Substitutions in a minibinder directed at an acyl carrier protein

The surface covered by the binder comprised one face of a helix, a nearby loop and a short helical stretch beyond it. It belonged to an acyl carrier protein from a candidate division NC10 bacterium, and the sequence used may represent a single domain. All structures and binding outcomes here were computed, and none was measured experimentally.

Target sequence: MQAMKEQYSPMADGGTSYETILKDIFARLEPHAKSGRELSESTDLNRDLNLDSLAVMELMFELEDRFNISVPMNLLPEVSTIGDLAKLVQRIEARRR

Starting binder, 87 residues: ERERERERRERLDRFARKLLENIYFLREEIKDGDPDVDEEVKNMRTLADAFFRRTADDPELDSERRRVLRALEEAEEAAEEELRRSR

Computed backbone of the complex, before any changes:
Amino acid sequence: MQAMKEQYSPMADGGTSYETILKDIFARLEPHAKSGRELSESTDLNRDLNLDSLAVMELMFELEDRFNISVPMNLLPEVSTIGDLAKLVQRIEARRR
Amino acid sequence: ERERERERRERLDRFARKLLENIYFLREEIKDGDPDVDEEVKNMRTLADAFFRRTADDPELDSERRRVLRALEEAEEAAEEELRRSR
Repeated sequence: MQAMKEQYSPMADGGTSYETILKDIFARLEPHAKSGRELSESTDLNRDLNLDSLAVMELMFELEDRFNISVPMNLLPEVSTIGDLAKLVQRIEARRR
Repeated sequence: ERERERERRERLDRFARKLLENIYFLREEIKDGDPDVDEEVKNMRTLADAFFRRTADDPELDSERRRVLRALEEAEEAAEEELRRSR
């Protein structure tokens, strides 16, 4: 029953997990959260947190430095929620290899 | 406060450089006839306008604003010209 302990997951190997990226983003966005509201992966960056395009890009620069990636700016309009941002960061980091 | 202002300035300079790099790459995609370039040009305009708004009262960023605006306008003209040719 022990033969299935090692899972093959090429997307997770050598890269940062979605959950780790998500937690990093939550920590950076905590000051923008309204009192009594919790951040979730469905939280909208513009509508829920009032971040404009420049603020989102500044956040992206922090993530680029944290995860050692370079994100094409033309992909940012596809990002609406915190989850979208975390997925984009993970995808770019996996591709960097 | 002076250090906080310097850090803000450095982030805006980085933003401008990244924006210019992406606009230059977009101009190459326009030359190659990439479909969706109209959407990409509009997205770059949106980001550039946010930069212009946030830096409007900072004269030390005037040359960066001009460089971004010129590059963006050239990309918009190129995309419009490609649209005319492909009718």

On the target, the helical face ran from Ser53 to Asp65, the loop from Ser70 to Pro72, and the short stretch from Met73 to Pro77. The starting binder could not be placed on the target with confidence. Each round was made on, and compared with, the best design up to that point, called the parent.

Round 1. Glu40Gln: predicted binding held steady versus the parent. The substitution removed a negative charge from the binder's second helix with little change in size. Neither design had a dependable docked position, so no contacts could be compared.

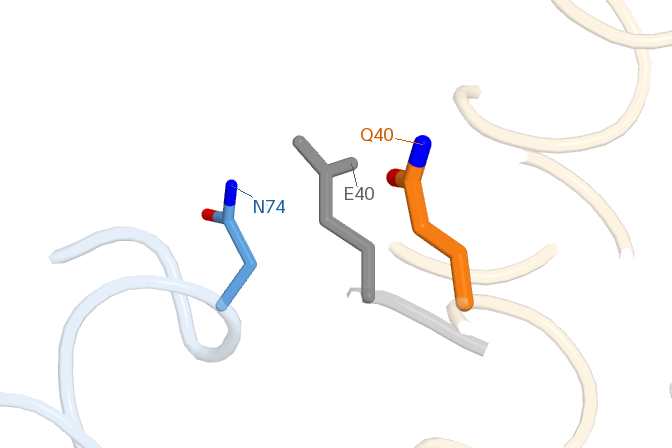
Glu40Gln near target Asn74, with the old side chain gray, the new one orange and target residues blue, as in all close-ups. Here and below, any dashes link polar atoms that lie close in one sampled model; the discussion ignores those that don't recur across predictions.

Round 2. Introducing Arg14Ala and Lys18Tyr into the binder decreased its predicted affinity for the target. The pair removed two positive charges from neighboring turns of the first helix. Placement remained uncertain, and the loss could not be assigned to either substitution.

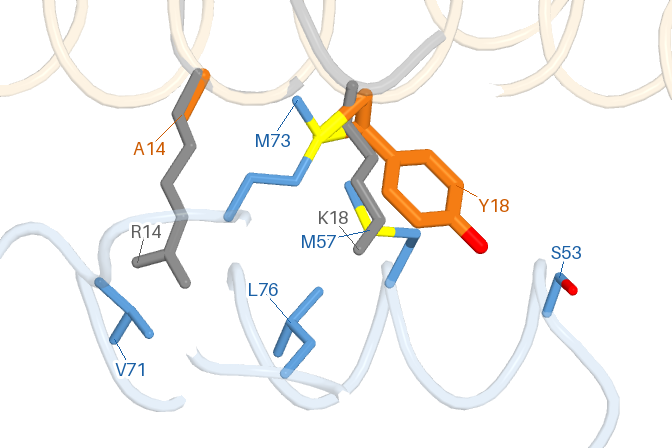
Arg14Ala and Lys18Tyr with target Ser53, Met57, Val71, Met73 and Leu76, the old binder laid onto the new pose.

Round 3. Arg14Phe and Asn43Glu, when placed in the parent, left modelled binding about where it was. An aromatic ring on the first helix and an added acid on the second did not, together, settle the binder on the target.

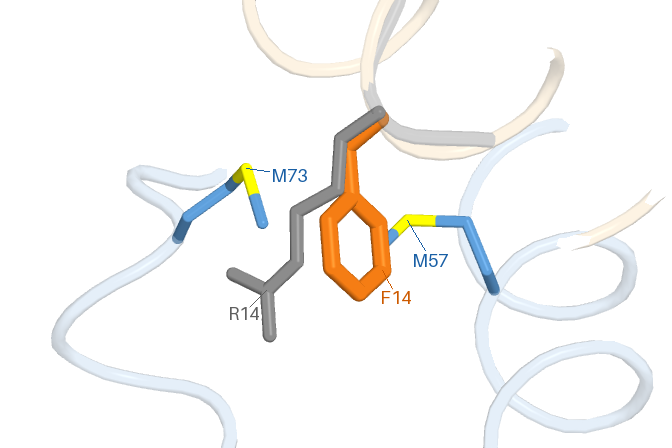
Arg14Phe with target Met57 and Met73, the old binder superposed on the new pose.

Round 4. Phe15Leu: predicted binding was essentially unchanged. This first-helix position stayed hydrophobic but became smaller, and the complex was still too uncertain to interpret.

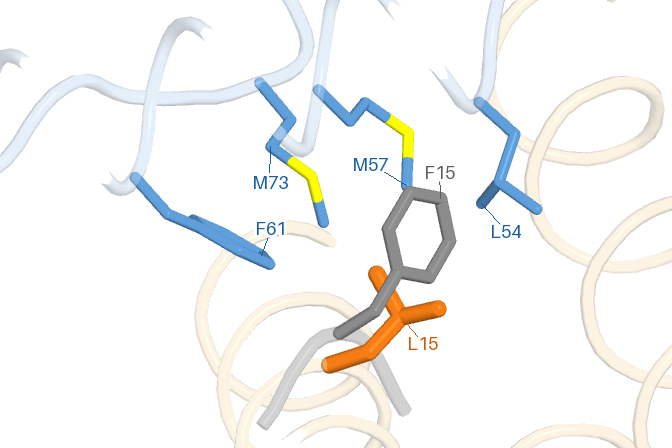
Phe15Leu with target Leu54, Met57, Phe61 and Met73.

Round 5. Introducing Phe15Met and Leu47Asn lowered the computed affinity. A flexible side chain replaced the ring on the first helix, and a polar amide replaced a hydrophobic group on the second. Lost hydrophobic surface was a possible cause, but there were no reliable contacts to support this, and the two effects were not separated.

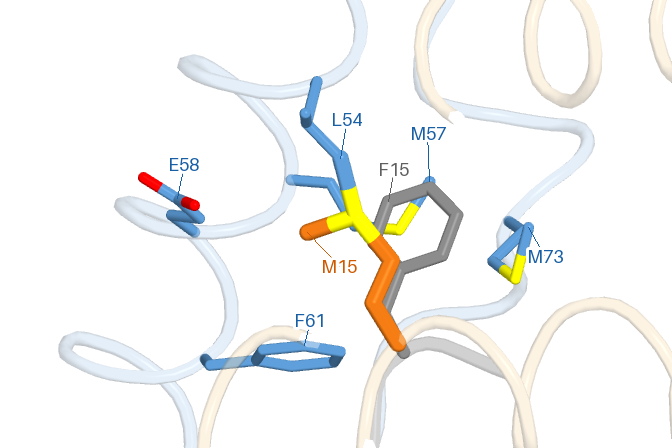
Phe15Met with target Leu54, Met57, Glu58, Phe61 and Met73.

Round 6. Met44His, placed in the parent, shifted predicted binding unfavorably. A more polar, rigid ring replaced a pliable nonpolar side chain on the second helix. With neither design firmly located on the target, contacts offered no explanation.

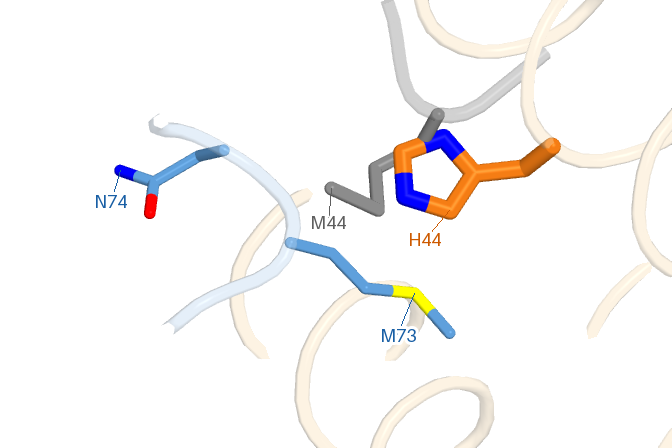
Met44His with target Met73 and Asn74.

Round 7. Leu47Phe: predicted binding improved over the parent. Whereas the leucine-bearing binder had no well-defined position, the variant docked with Phe47, on its second helix, against target Met57, Met73 and Leu76. The larger ring probably spanned these nonpolar side chains well enough to anchor the complex. The substitution was carried forward.

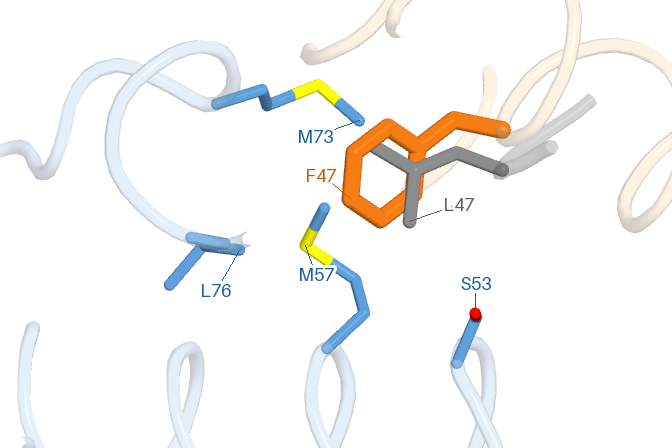
Leu47Phe with target Ser53, Met57, Met73 and Leu76.

Round 8. Introducing Leu19Lys decreased the predicted affinity sharply. In the parent, Leu19 on the first helix lay against target Met73. With lysine there, the binder could no longer be placed reliably. Burying a charged amine beside methionine is costly, which suggested that this position needed to stay nonpolar.

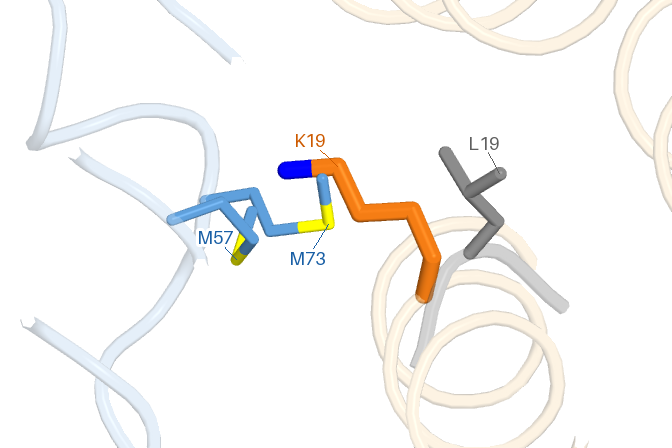
Leu19Lys with target Met57 and Met73, the variant laid onto the parent's pose.

Round 9. Arg11Phe, when placed in the parent, produced a large favorable shift in modelled binding. Arg11, on the first helix, had only grazed target Glu58 and Phe61. Phe11 made fuller contact with both and also reached target Leu54 and Met57. Although an acid lay nearby, the surface here was largely hydrophobic, and a ring apparently covered it better than a flexible, charged side chain. This variant became the parent.

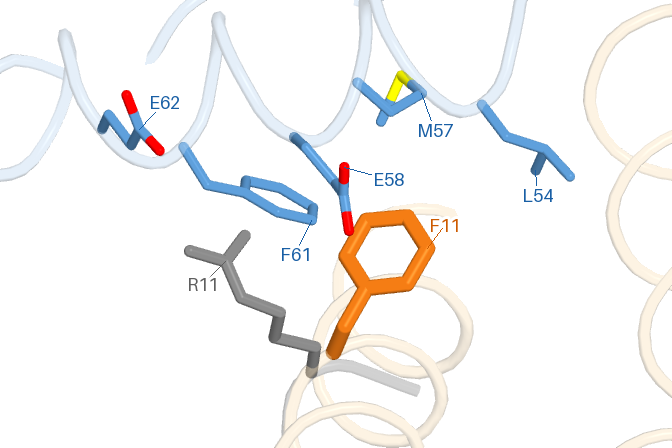
Arg11Phe with target Leu54, Met57, Glu58, Phe61 and Glu62.

Round 10. Phe15Leu with Phe25Thr: predicted binding improved. Phe15 had touched target Leu54, Met57 and Phe61, whereas Leu15 retained only Met57 and Phe61. Position 25, also on the first helix, made no consistent target contact with either side chain, and binder Lys18 lost its contact with target Met60. The contacts therefore did not explain the gain. A smaller residue may have fitted better beside Phe11, but Phe15Leu had been tested alone only in the poorly docked starting design, so neither substitution could be credited. Both were retained.

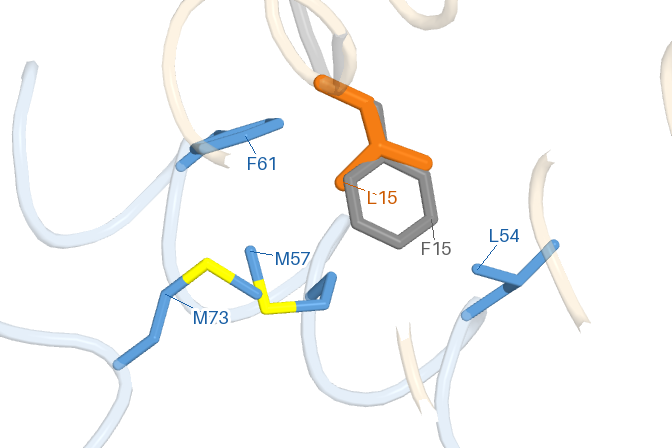
Phe15Leu with target Leu54, Met57, Phe61 and Met73.

Round 11. Introducing Asp36Gly left the computed affinity about the same. Neither side of this exchange, in a binder loop, involved lasting contact with the target. A hydrogen bond appeared between binder Glu40 and target Asn74 without evident benefit, and the parent was kept.

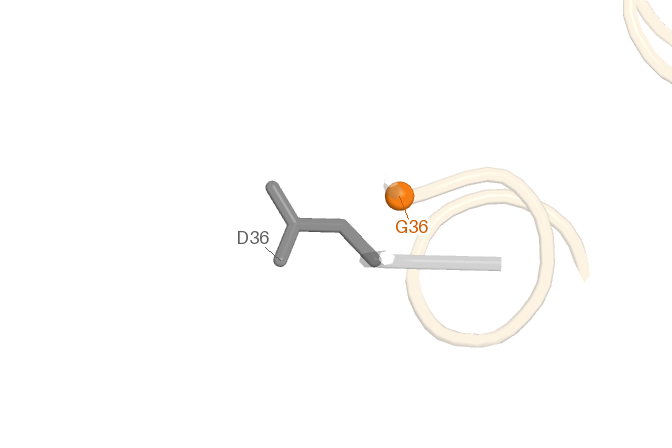
Asp36Gly, with no target residue close enough to be drawn.

Round 12. Asn43Ser, placed in the parent, left predicted binding where it was. Asn43 on the second helix rested on target Pro77, which the shorter serine only brushed. The hydrogen bond from binder Glu40 to target Asn74 appeared again. Either the proline contact mattered little or the two changes offset each other. The substitution was not adopted.

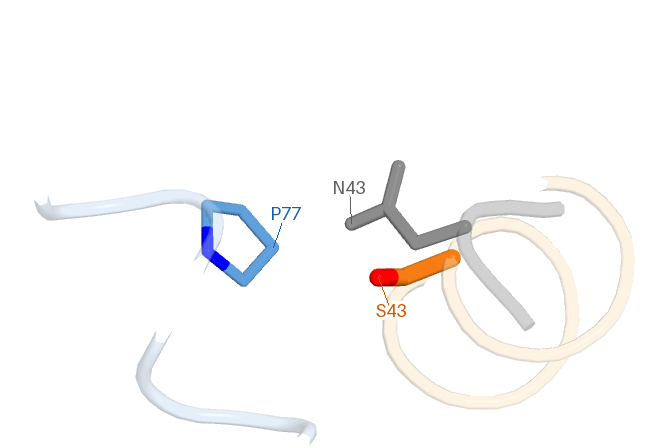
Asn43Ser with target Pro77.

Round 13. Asn22Tyr: predicted binding deteriorated greatly. Asn22, on the first helix, had both touched target Met73 and formed a hydrogen bond to its backbone. Tyr22 touched Met73 and Asn74 but lacked that bond, and binder Met44 lost its own contact with Met73. The compact amide seemed suited to a tight site, where a bulky ring both gave up a polar anchor and disturbed the neighboring packing.

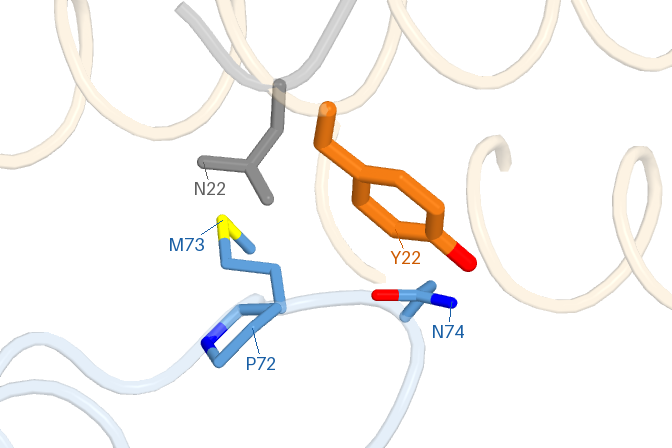
Asn22Tyr with target Pro72, Met73 and Asn74.

Round 14. Introducing Glu40Gln, now into a docked parent, again left the predicted affinity unchanged. Gln40 kept the contact that Glu40 had made with target Asn74 and added a hydrogen bond to it. Such a bond may gain little if it merely replaces bonds to water. The parent kept its glutamate.

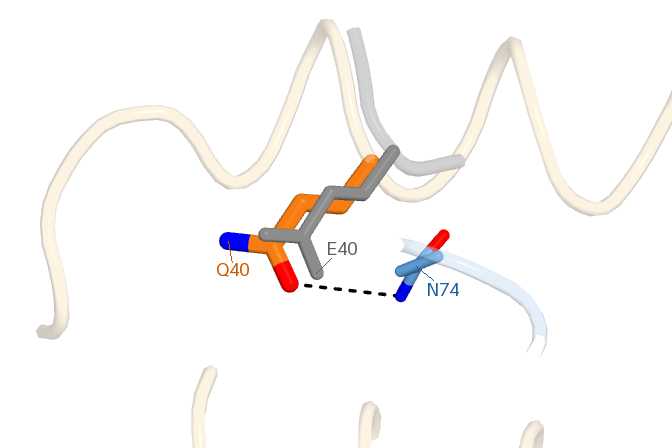
Glu40Gln with target Asn74.

Round 15. Leu15Tyr and Lys18Arg, placed together in the parent, shifted modelled binding far in the unfavorable direction. Leu15 had contacted target Met57 and Phe61; Tyr15 kept Met57, lost Phe61 and reached Leu54 and Met73. Arg18 preserved the lysine's contacts with target Phe61 and Met73 and its salt bridge to Glu64, but not its hydrogen bonds to Ser70 and the Val71 backbone. Binder Ala50 also lost contact with target Leu54. The tyrosine may have brought bulk and a hydroxyl into a nonpolar site, and the broad guanidinium may have fitted the loop less well than the small amine. Their contributions could not be separated.

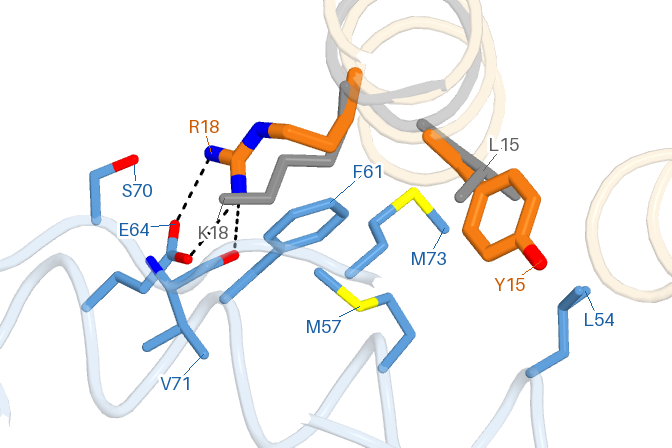
Leu15Tyr and Lys18Arg with target Leu54, Met57, Phe61, Glu64, Ser70, Val71 and Met73.

Round 16. Asn43Ser with Ala79Leu: predicted binding held steady. As in round 12, the serine loosened the contact with target Pro77, and binder Glu40 formed a hydrogen bond to target Asn74. Position 79, on the third helix, did not engage the target as either alanine or leucine and appeared to add nothing. Neither substitution was kept.

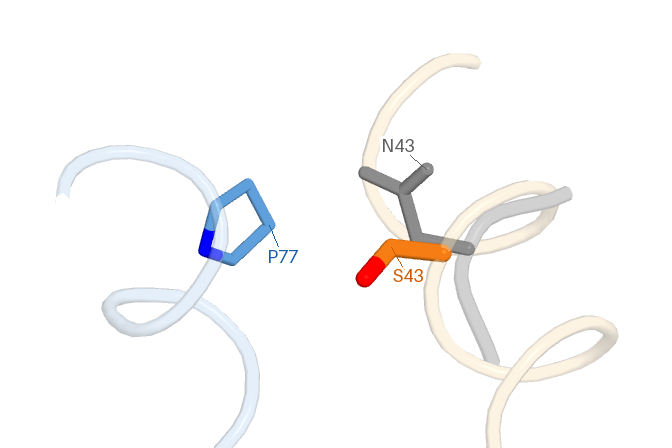
Asn43Ser with target Pro77.

Round 17. Introducing Tyr24Ala made no clear difference to the computed affinity. This first-helix position had no persistent target contact before or after, which probably explained why removing a large ring was tolerated. The parent was retained.

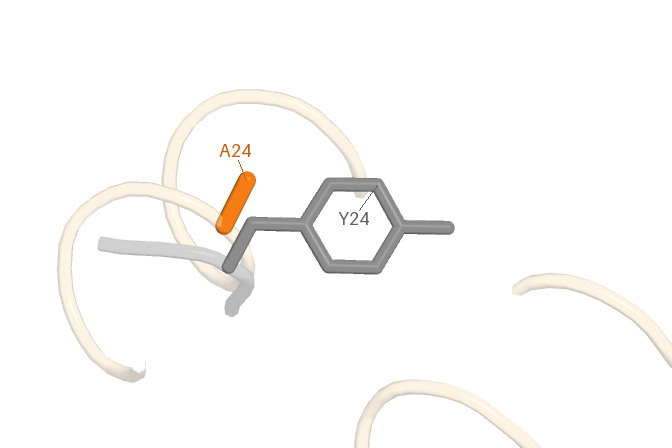
Tyr24Ala, with no target residue near enough to be shown.

Round 18. Glu7Ala, when placed in the parent, left predicted binding about where it was. Neither the acid nor the alanine, near the start of the first helix, interacted consistently with the target. The substitution was not carried forward.

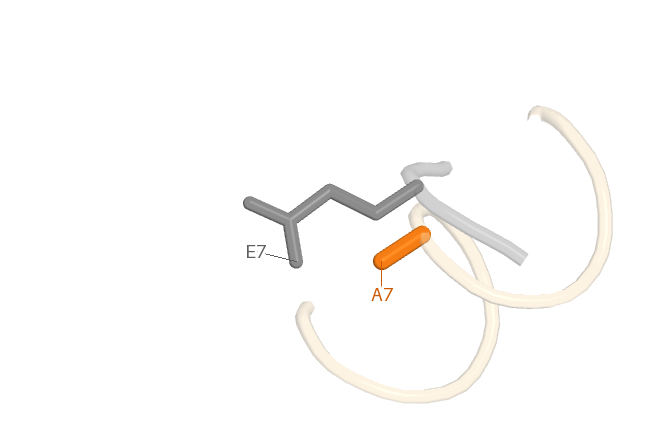
Glu7Ala, with no target residue within drawing range.

The best design overall was that of round 10, carrying Arg11Phe, Phe15Leu, Phe25Thr and Leu47Phe. It was predicted to bind far better than the starting design, and its interface was modelled with confidence.

Final binder: ERERERERREFLDRLARKLLENIYTLREEIKDGDPDVDEEVKNMRTFADAFFRRTADDPELDSERRRVLRALEEAEEAAEEELRRSR

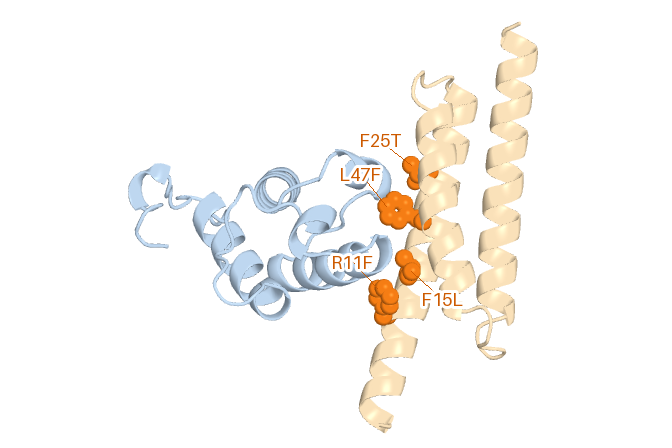
The whole final complex, with the target pale blue, the binder pale orange and the side chains that differ from the start as orange spheres.

Overall, the predictions favored hydrophobic coverage of target Met57, Phe61 and Met73 by the binder's first two helices. Phenylalanine was preferred at two binder positions, each tested singly: Phe11 lay against target Met57, Glu58 and Phe61, and Phe47 against Ser53, Met57, Met73 and Leu76. Binder Leu15 covered target Met57 and Phe61, although its advantage over phenylalanine was not isolated. Binder Leu19 and Met44 supplied nonpolar contact around target Met73, while binder Ala50 and Arg54 met target Leu54.

Beside this patch, the favored design held polar groups matched to the target's acids and backbone. Binder Asn22 formed a hydrogen bond to the backbone of target Met73. Binder Lys18 linked target Glu64, Ser70 and the Val71 backbone, and binder Arg14 formed salt bridges with target Glu64 and Asp65, though neither basic residue was varied alone.

The predictions argued against a lysine at binder position 19, a bulky ring at 22, and the combination of tyrosine at 15 with arginine at 18. Histidine at 44 was also disfavored, but only in the uncertain starting complex. Substitutions at binder positions 7, 24, 36 and 79, away from the interface, and at 40 and 43, facing target Asn74 and Pro77, made little difference to predicted binding.